# Substitutions in a minibinder against SarZ

The target is the bacterial HTH-type transcriptional regulator SarZ: MSEIPNKKMQLLGAWYAKLQRISNNLNGISQKHELSFEQFLVLEQIIEEDRNSPSELAIFFKTSMPAVSRKLNILQAKKLIHKIRGEQEDQRLMWVTVTPEGNDIYEAIKHELLMWGDEIDIKELNLMADVNHYLSQINHQEQPLNQV

The starting design is an 85-residue helical minibinder: HPTFAEQFEEVVQAGIAKVRAESKGMNYKERSTFNSKVKLPVAESEEAFLDQLEAQGGDPEEEAEIDAIFERFQKFLEEELAKAQ

The two are predicted to dock like this:
């Protein structure tokens, strides 16, 4: 017979509720500009991280190249990116650039996300951004702010 | 019962018919804009059918078939745009 509640169940519940609230805010802000947060992230990776090929994007999103290609097709149909074909191998090599409209929408969403992000502890964001790494290597820091 | 690929084929055929019926006489810019307007709902439909396929346990062969149908649609749109050059 398990105890109700126990510490483990309380932590899982709090994580779930927090993740749901963050996800809802991320998508809510993005959808003001008719994008999903995932579509915004594709633009961000192209603009800020110079990941402009389907293979680089697939590695980052930990997904298949067909799945990335489908996301890029939607962004292209919205006129937020251009596709550039490879010269040596015809249509098999492709990369993308962001259009002026795509950059403007990216900056508008980014601005709102950063304003909303000021309400979240930066240490909390760092933990969420690299959960696997932090969970495998969590050590107490000497600073008091490593409590989460 | 039609597969999701068969249902998506009908969506693509409707898009092809729309382009053929309504794009005659358009210049390059008009065709590019019109093709994007037709392409967007077709691309969104592809995602919707793939989401439904995944919810039923997935099927790599049917997923590949759906992707191939969309690839043929994109080649059709490129050919139609090239006619305006």
């Amino acid at each position: 017979m398990s105890e109700i509640p126990n510490k483990k169940m309380q932590l899982l519940g709090a994580w779930y509720a927090k993740l749901q609230r963050i996800s809802n805010n991320l998508n809510g802000i993005s959808q003001k500009h008719e994008l999903s947060f995932e579509q915004f992230l594709v633009l961000e990776q192209i603009i800020e991280e110079d990941r402009n090929s389907p293979s680089e994007l697939a590695i980052f999103f930990k997904t298949s190249m067909p799945a990335v290609s489908r996301k890029l097709n939607i962004l292209q149909a919205k006129k937020l990116i251009h596709k550039i074909r490879g010269e040596q191998e015809d249509q098999r090599l492709m990369w993308v650039t962001v259009t002026p409209e795509g950059n403007d929408i990216y900056e508008a969403i980014k601005h709102e996300l950063l304003m909303w992000g000021d309400e979240i502890d930066i240490k909390e964001l760092n933990l969420m951004a690299d959960v696997n790494h932090y969970l495998s290597q969590i050590n107490h820091q000497e600073q008091p702010l490593n409590q989460v | 019962h039609p597969t999701f690929a068969e249902q998506f084929e009908e969506v693509v055929q409707a898009g092809i018919a729309k382009v053929r019926a309504e794009s005659k006489g358009m210049n390059y810019k008009e065709r590019s804009t019109f093709n994007s307007k037709v392409k967007l709902p077709v691309a969104e439909s592809e995602e919707a059918f793939l989401d439904q396929l995944e919810a039923q346990g997935g099927d790599p062969e049917e997923e590949a078939e759906i992707d191939a149908i969309f690839e043929r649609f994109q080649k059709f749109l490129e050919e139609e745009l090239a006619k305006a050059q």

The site on SarZ is mostly helical, comprising Pro66, Arg70, Lys71, Asn73, Ile74, Gln76, Ala77 and Lys78, with Lys79 in a loop and Lys83 and Arg85 in strand structure. All structures and effects on binding here are computed predictions, not measurements. Each step is compared with the working design, the best one up to that point.

## Step 1: Glu22Ala and Lys39Phe

Glu22Ala in binder helix 1 and Lys39Phe in helix 2 are together predicted to impair binding. Both trade a charge for a nonpolar side chain. Neither the starting design nor this variant can be placed reliably on SarZ, so contacts cannot explain the result.

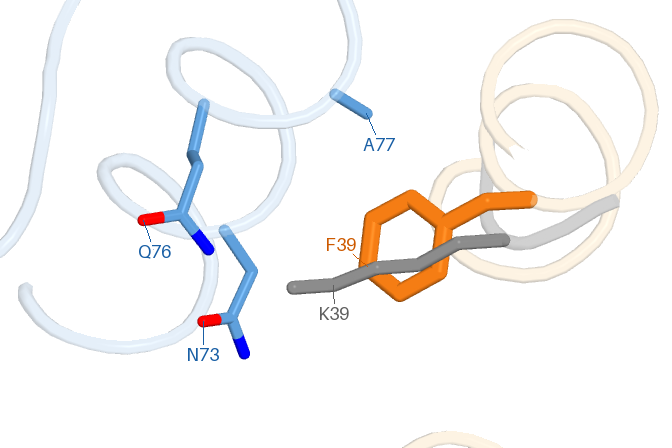
Lys39Phe, with the old side chain in gray, the new one in orange, and target Asn73, Gln76 and Ala77 in blue. In every panel, a dashed line is a polar contact in that particular model; some don't hold up in repeat predictions, and the text doesn't count them.

## Step 2: Phe70Asn

With Phe70Asn in binder helix 3, predicted binding is weaker. A small polar amide replaces an aromatic ring, and the binder's placement stays uncertain.

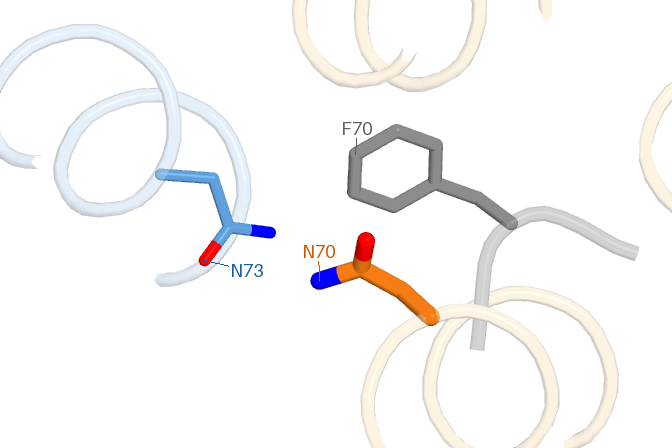
Phe70Asn with target Asn73.

## Step 3: Glu78Met

Glu78Met, farther along helix 3, is predicted to impair binding. Exchanging this acid for a flexible hydrophobic side chain yields no dependable interface to interpret.

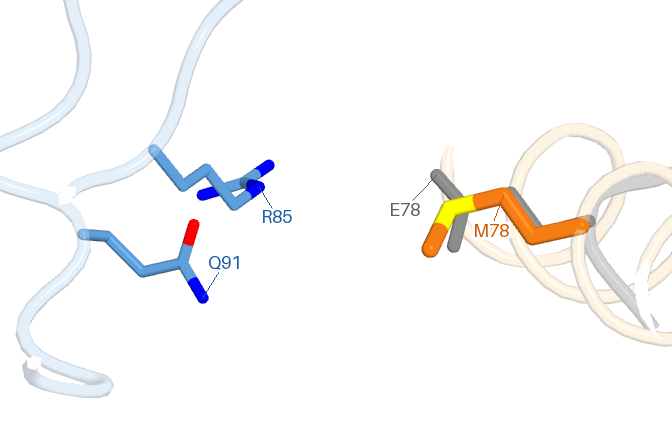
Glu78Met with target Arg85 and Gln91.

## Step 4: Phe70Gln

Predicted binding is weaker with Phe70Gln. Glutamine reaches one carbon farther than asparagine but likewise gives up the ring's nonpolar surface, and the complex remains ill defined.

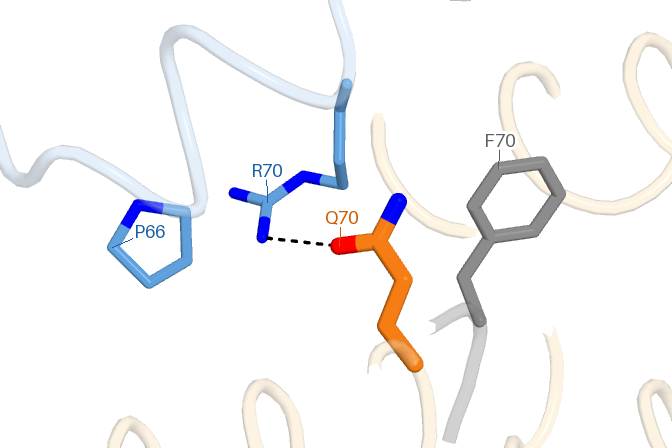
Phe70Gln with target Pro66 and Arg70, the old binder superimposed on the new pose.

## Step 5: Leu40Ile and Glu78Trp

Pairing Leu40Ile with Glu78Trp is predicted to impair binding. The first moves a side-chain branch closer to the backbone of helix 2, and the second adds a bulky ring to helix 3. Their effects cannot be separated, and the docking is again unreliable.

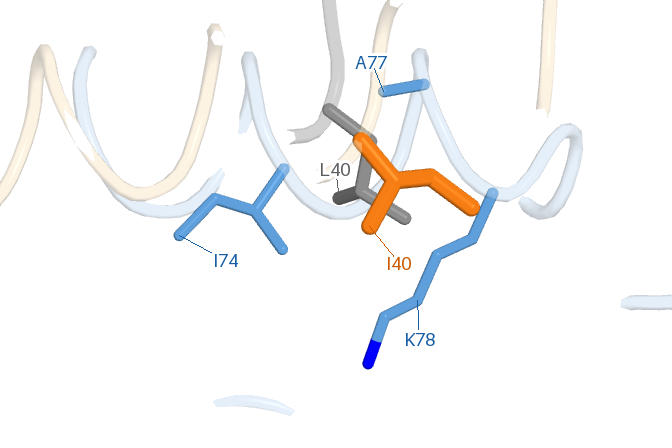
Leu40Ile with target Ile74, Ala77 and Lys78.

## Step 6: Phe70His

Phe70His makes predicted binding weaker. Histidine keeps a ring but is more polar. All three polar replacements fall behind phenylalanine, suggesting that binder position 70 prefers a hydrophobic residue, though there are no trustworthy contacts to confirm it.

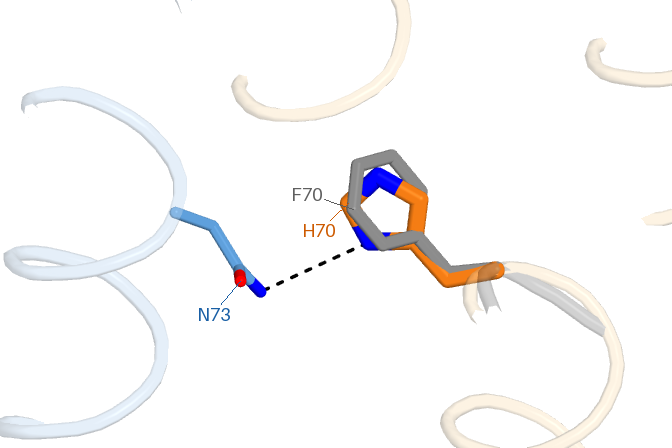
Phe70His with target Asn73, the old binder superimposed on the new pose.

## Step 7: Lys39Ile and Leu40Asn

With Lys39Ile and Leu40Asn, predicted binding is weaker. One helix 2 position becomes hydrophobic while its neighbor becomes polar, and the binder still finds no clear seat. The starting sequence remains the working design.

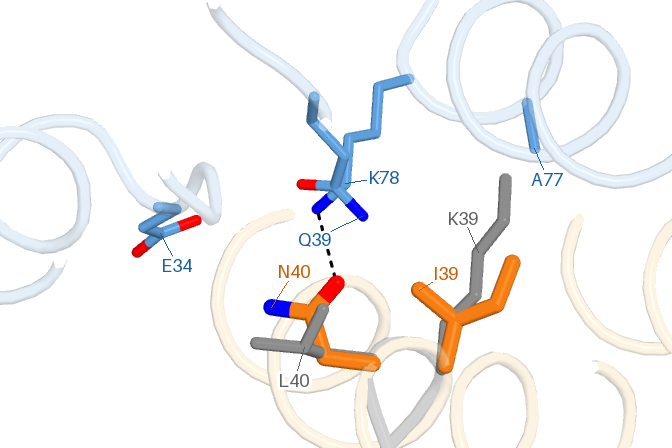
Leu40Asn and Lys39Ile with target Glu34, Gln39, Ala77 and Lys78, the old binder superimposed on the new pose.

## Step 8: Thr33Asp and Phe70Met

Thr33Asp and Phe70Met together are predicted to improve binding, and both enter the working design. The binder now has a well-defined placement. On helix 2, Asp33 lies against target Lys79 and forms a salt bridge with it, which neutral threonine could not do. On helix 3, Met70 just grazes target Asn73.

The charge pair may anchor helix 2, while methionine keeps its position hydrophobic with more flexibility than phenylalanine. Neither substitution is tested alone, so the gain belongs to the pair.

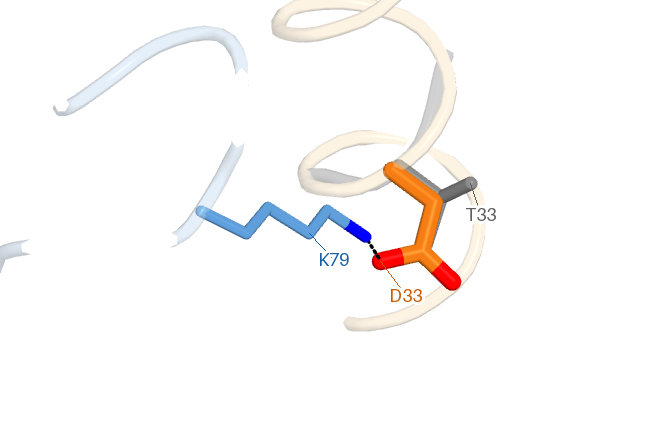
Thr33Asp with target Lys79.

## Step 9: Leu40Met

Predicted binding is much weaker with Leu40Met. Binder Leu40 rests against target Ala77 and Lys78, whereas with methionine the whole placement becomes uncertain again. Both side chains are hydrophobic, so leucine's particular branched shape probably matters here. Leu40 stays.

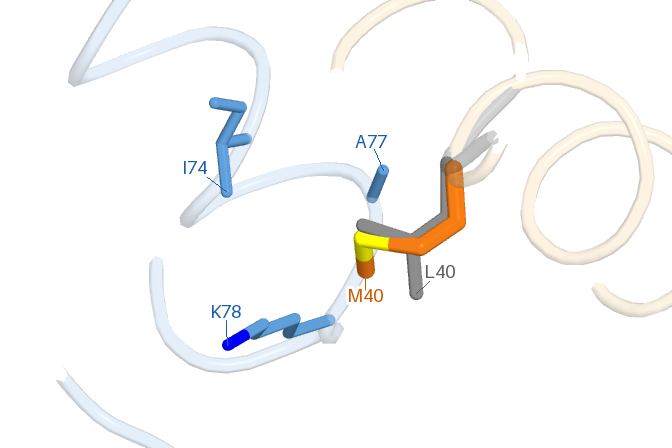
Leu40Met with target Ile74, Ala77 and Lys78, the variant superimposed on the earlier design's pose.

## Step 10: Lys39Gln

Lys39Gln is predicted to improve binding and is carried forward. Binder Lys39 contacts target Asn73 and Ala77 and hydrogen-bonds to Gln76, but its positive charge sits near target Lys83. Glutamine keeps the Gln76 bond and the Ala77 contact without that charge, so relief of repulsion is a likely explanation.

Elsewhere, binder Ser32 gains a hydrogen bond to target Lys79, binder Ser36 gains one to the backbone of target Ala77, and binder Ala43 meets target Asn73. Binder Glu63 loses its salt bridge to target Arg70.

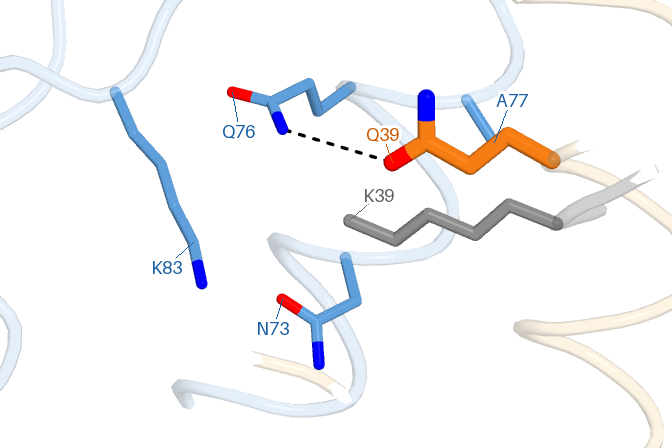
Lys39Gln with target Asn73, Gln76, Ala77 and Lys83.

## Step 11: Leu50Ala

With Leu50Ala, predicted binding is much stronger, and the alanine joins the working design. Both side chains at this helix 2 position contact target Arg70, so the differences lie elsewhere. Binder Glu44 now meets target Ile74 and binder Glu63 recovers its salt bridge to target Arg70, although binder Gln74 loses a hydrogen bond to target Lys83. The smaller side chain plausibly gives the helices room to settle around the arginine.

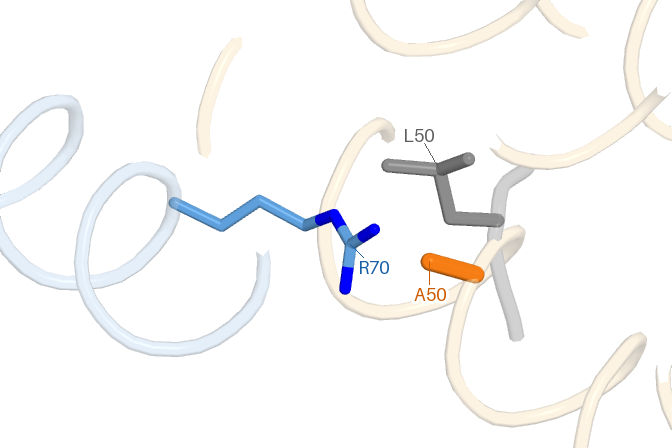
Leu50Ala with target Arg70.

## Step 12: Ser32Glu and Ala50Glu

Ser32Glu with Ala50Glu is predicted to impair binding sharply, so neither is kept. Binder Glu32 touches target Lys79 but lacks serine's hydrogen bond. Binder Glu50 makes a salt bridge to target Arg70, yet the contacts gained in step 11, from binder Glu44 and Glu63, disappear. This fits a need for a small residue at binder position 50, though Glu32 may share the blame. A new salt bridge can come at the expense of an existing one.

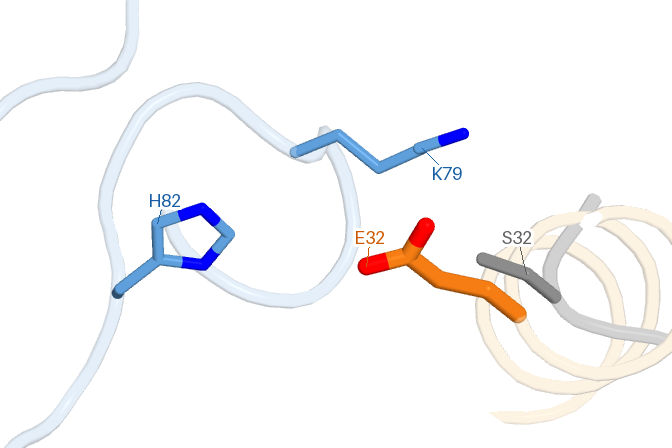
Ser32Glu with target Lys79 and His82.

## Step 13: Asp33Tyr and Ser36His

Asp33Tyr and Ser36His leave predicted binding about the same. Binder Tyr33 only brushes target Lys79, giving up the salt bridge. Binder His36 lies against target Ala77 and Lys79 without serine's bond to the backbone. Binder Ser32 also loses its hydrogen bond, while binder Glu47 gains contact with target Arg70. Added packing may offset the lost polar interactions. The working design is unchanged.

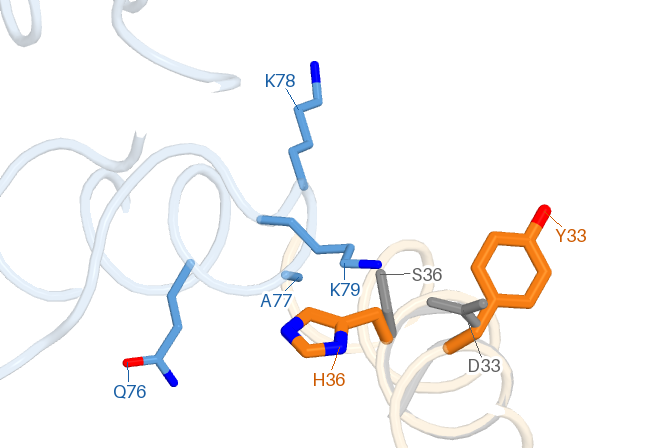
Ser36His and Asp33Tyr with target Gln76, Ala77, Lys78 and Lys79.

## Step 14: Ala43Ile and Gln74Ser

Predicted binding is far weaker with Ala43Ile and Gln74Ser, and both are dropped. Binder Ile43 meets target Asn73 and Ile74, as alanine does, but with more bulk. Binder Ser74 loses glutamine's hydrogen bond to target Asn73 and merely skims that residue, Gln76, Lys83 and Arg85.

On binder helix 2, Ser36, Leu40 and Glu44 lose packing against target Lys79, Lys78 and Ile74, respectively. On helix 3, Glu63 and Asp67 reach target Pro66, and binder Glu71 forms a salt bridge with target Lys83. Isoleucine may be wedging helix 2 away and tilting the binder, but its effect is not isolated.

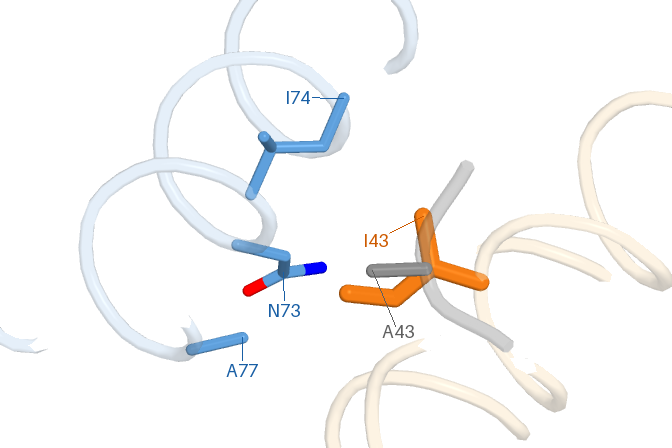
Ala43Ile with target Asn73, Ile74 and Ala77.

## Step 15: Gln39Met

Gln39Met makes little difference to predicted binding and is not adopted. In the current working design, binder Gln39 simply rests on target Ala77, and methionine does likewise, although binder Ser32 and Ser36 lose their hydrogen bonds. This supports the idea that the benefit in step 10 comes from removing a charge.

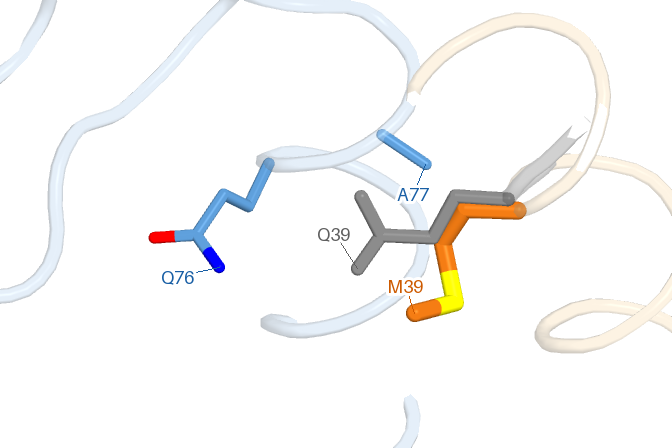
Gln39Met with target Gln76 and Ala77.

## Step 16: Ser32Asn

Predicted binding is essentially unchanged by Ser32Asn, so serine stays. Its hydrogen bond to target Lys79 gives way to a glancing contact, and binder Ser36 loses its bond to the backbone of target Ala77. These bonds appear to contribute little.

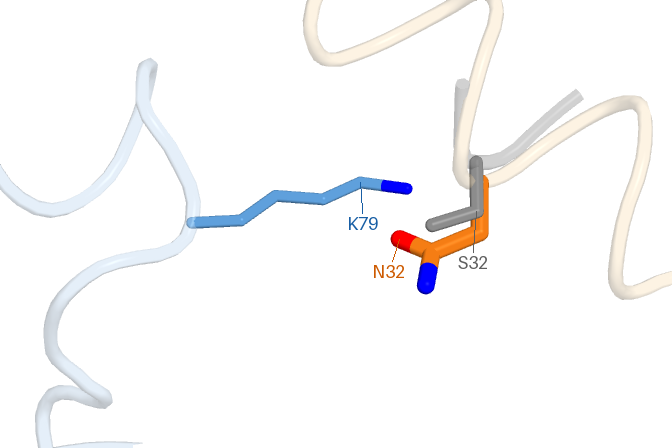
Ser32Asn with target Lys79.

## Step 17: Gln74Glu

With Gln74Glu, predicted binding holds about level. This helix 3 residue trades a hydrogen bond to target Asn73 for a salt bridge to target Lys83, apparently an even exchange. The working design keeps glutamine.

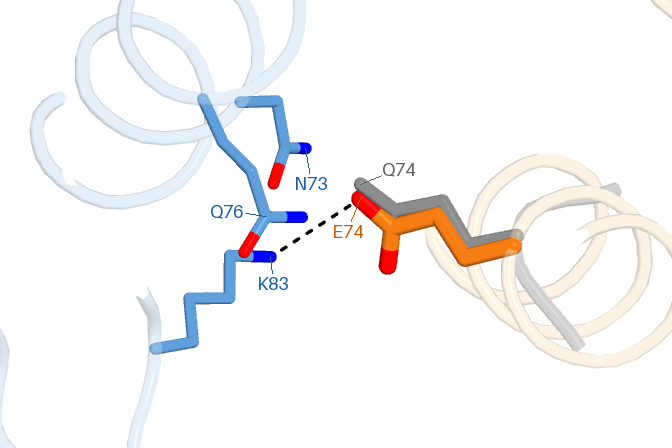
Gln74Glu with target Asn73, Gln76 and Lys83.

## Step 18: Glu46Tyr

Glu46Tyr is predicted to impair binding severely and is set aside. On helix 2, Glu46 lies against target Arg70 and hydrogen-bonds to target Asn73, while tyrosine retains only the arginine contact. Binder Ser36 also loses its hydrogen bond, binder Glu44 its contact with target Ile74, and binder Glu63 its salt bridge. A bulky neutral ring probably suits this basic patch poorly and disturbs the surrounding fit.

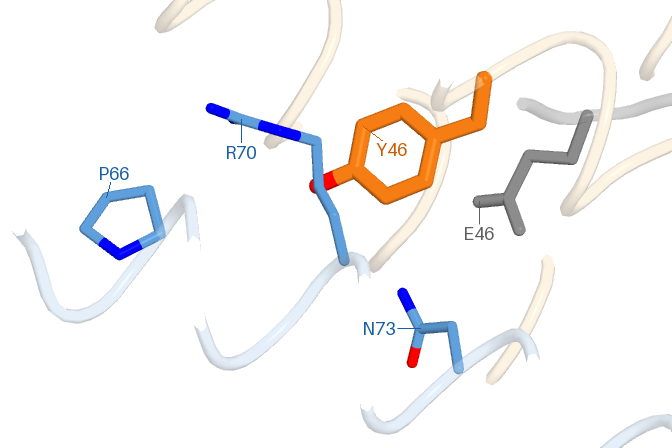
Glu46Tyr with target Pro66, Arg70 and Asn73.

## Step 19: Ser32Asp

Ser32Asp has no clear effect on predicted binding and is not retained. A salt bridge replaces the hydrogen bond to target Lys79, while binder Ser36 loses its bond to target Ala77. Binder Asp33 already pairs with that lysine, so another acid may have little to add.

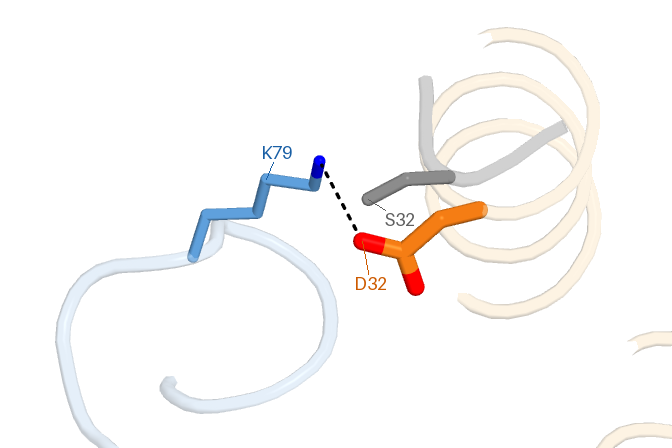
Ser32Asp with target Lys79.

## The final design

The best design is the one from step 11, carrying Thr33Asp, Lys39Gln, Leu50Ala and Phe70Met. Its predicted binding is far stronger than that of the starting design, and its interface is modelled with confidence.

Final sequence: HPTFAEQFEEVVQAGIAKVRAESKGMNYKERSDFNSKVQLPVAESEEAFADQLEAQGGDPEEEAEIDAIMERFQKFLEEELAKAQ

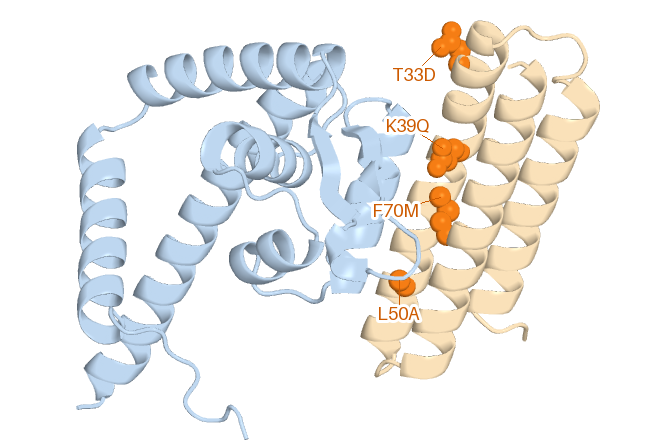
The final complex, with SarZ in pale blue, the binder in pale orange, and side chains that differ from the start as orange spheres.

## What SarZ wants from a binder

Binder helix 2 carries most of the modelled interface. The predictions favor leucine at position 40 against target Ala77 and Lys78, an uncharged glutamine or methionine at binder position 39, and a small alanine at position 50 beside target Arg70. Alanine also seems preferable at binder position 43, over target Asn73 and Ile74, though that evidence comes from a paired substitution.

Around these, the favored design meets the basic surface with acids. Binder Glu46, Glu63 and Asp67 surround target Arg70, binder Glu47 pairs with target Lys71, and binder Asp33 with target Lys79. Of these acids, only Glu46 is tested alone. On helix 3, the predictions lean toward a hydrophobic residue such as methionine at position 70 and accept glutamine or glutamate at 74. Binder positions 32, 33 and 36 tolerate several alternatives.

The predictions argue against lysine at binder position 39, replacing Leu40, a bulky ring at 46, polar residues at 70, and larger side chains at 50 and probably 43. They favor preserving the fit of helix 2 over adding salt bridges that come at its expense.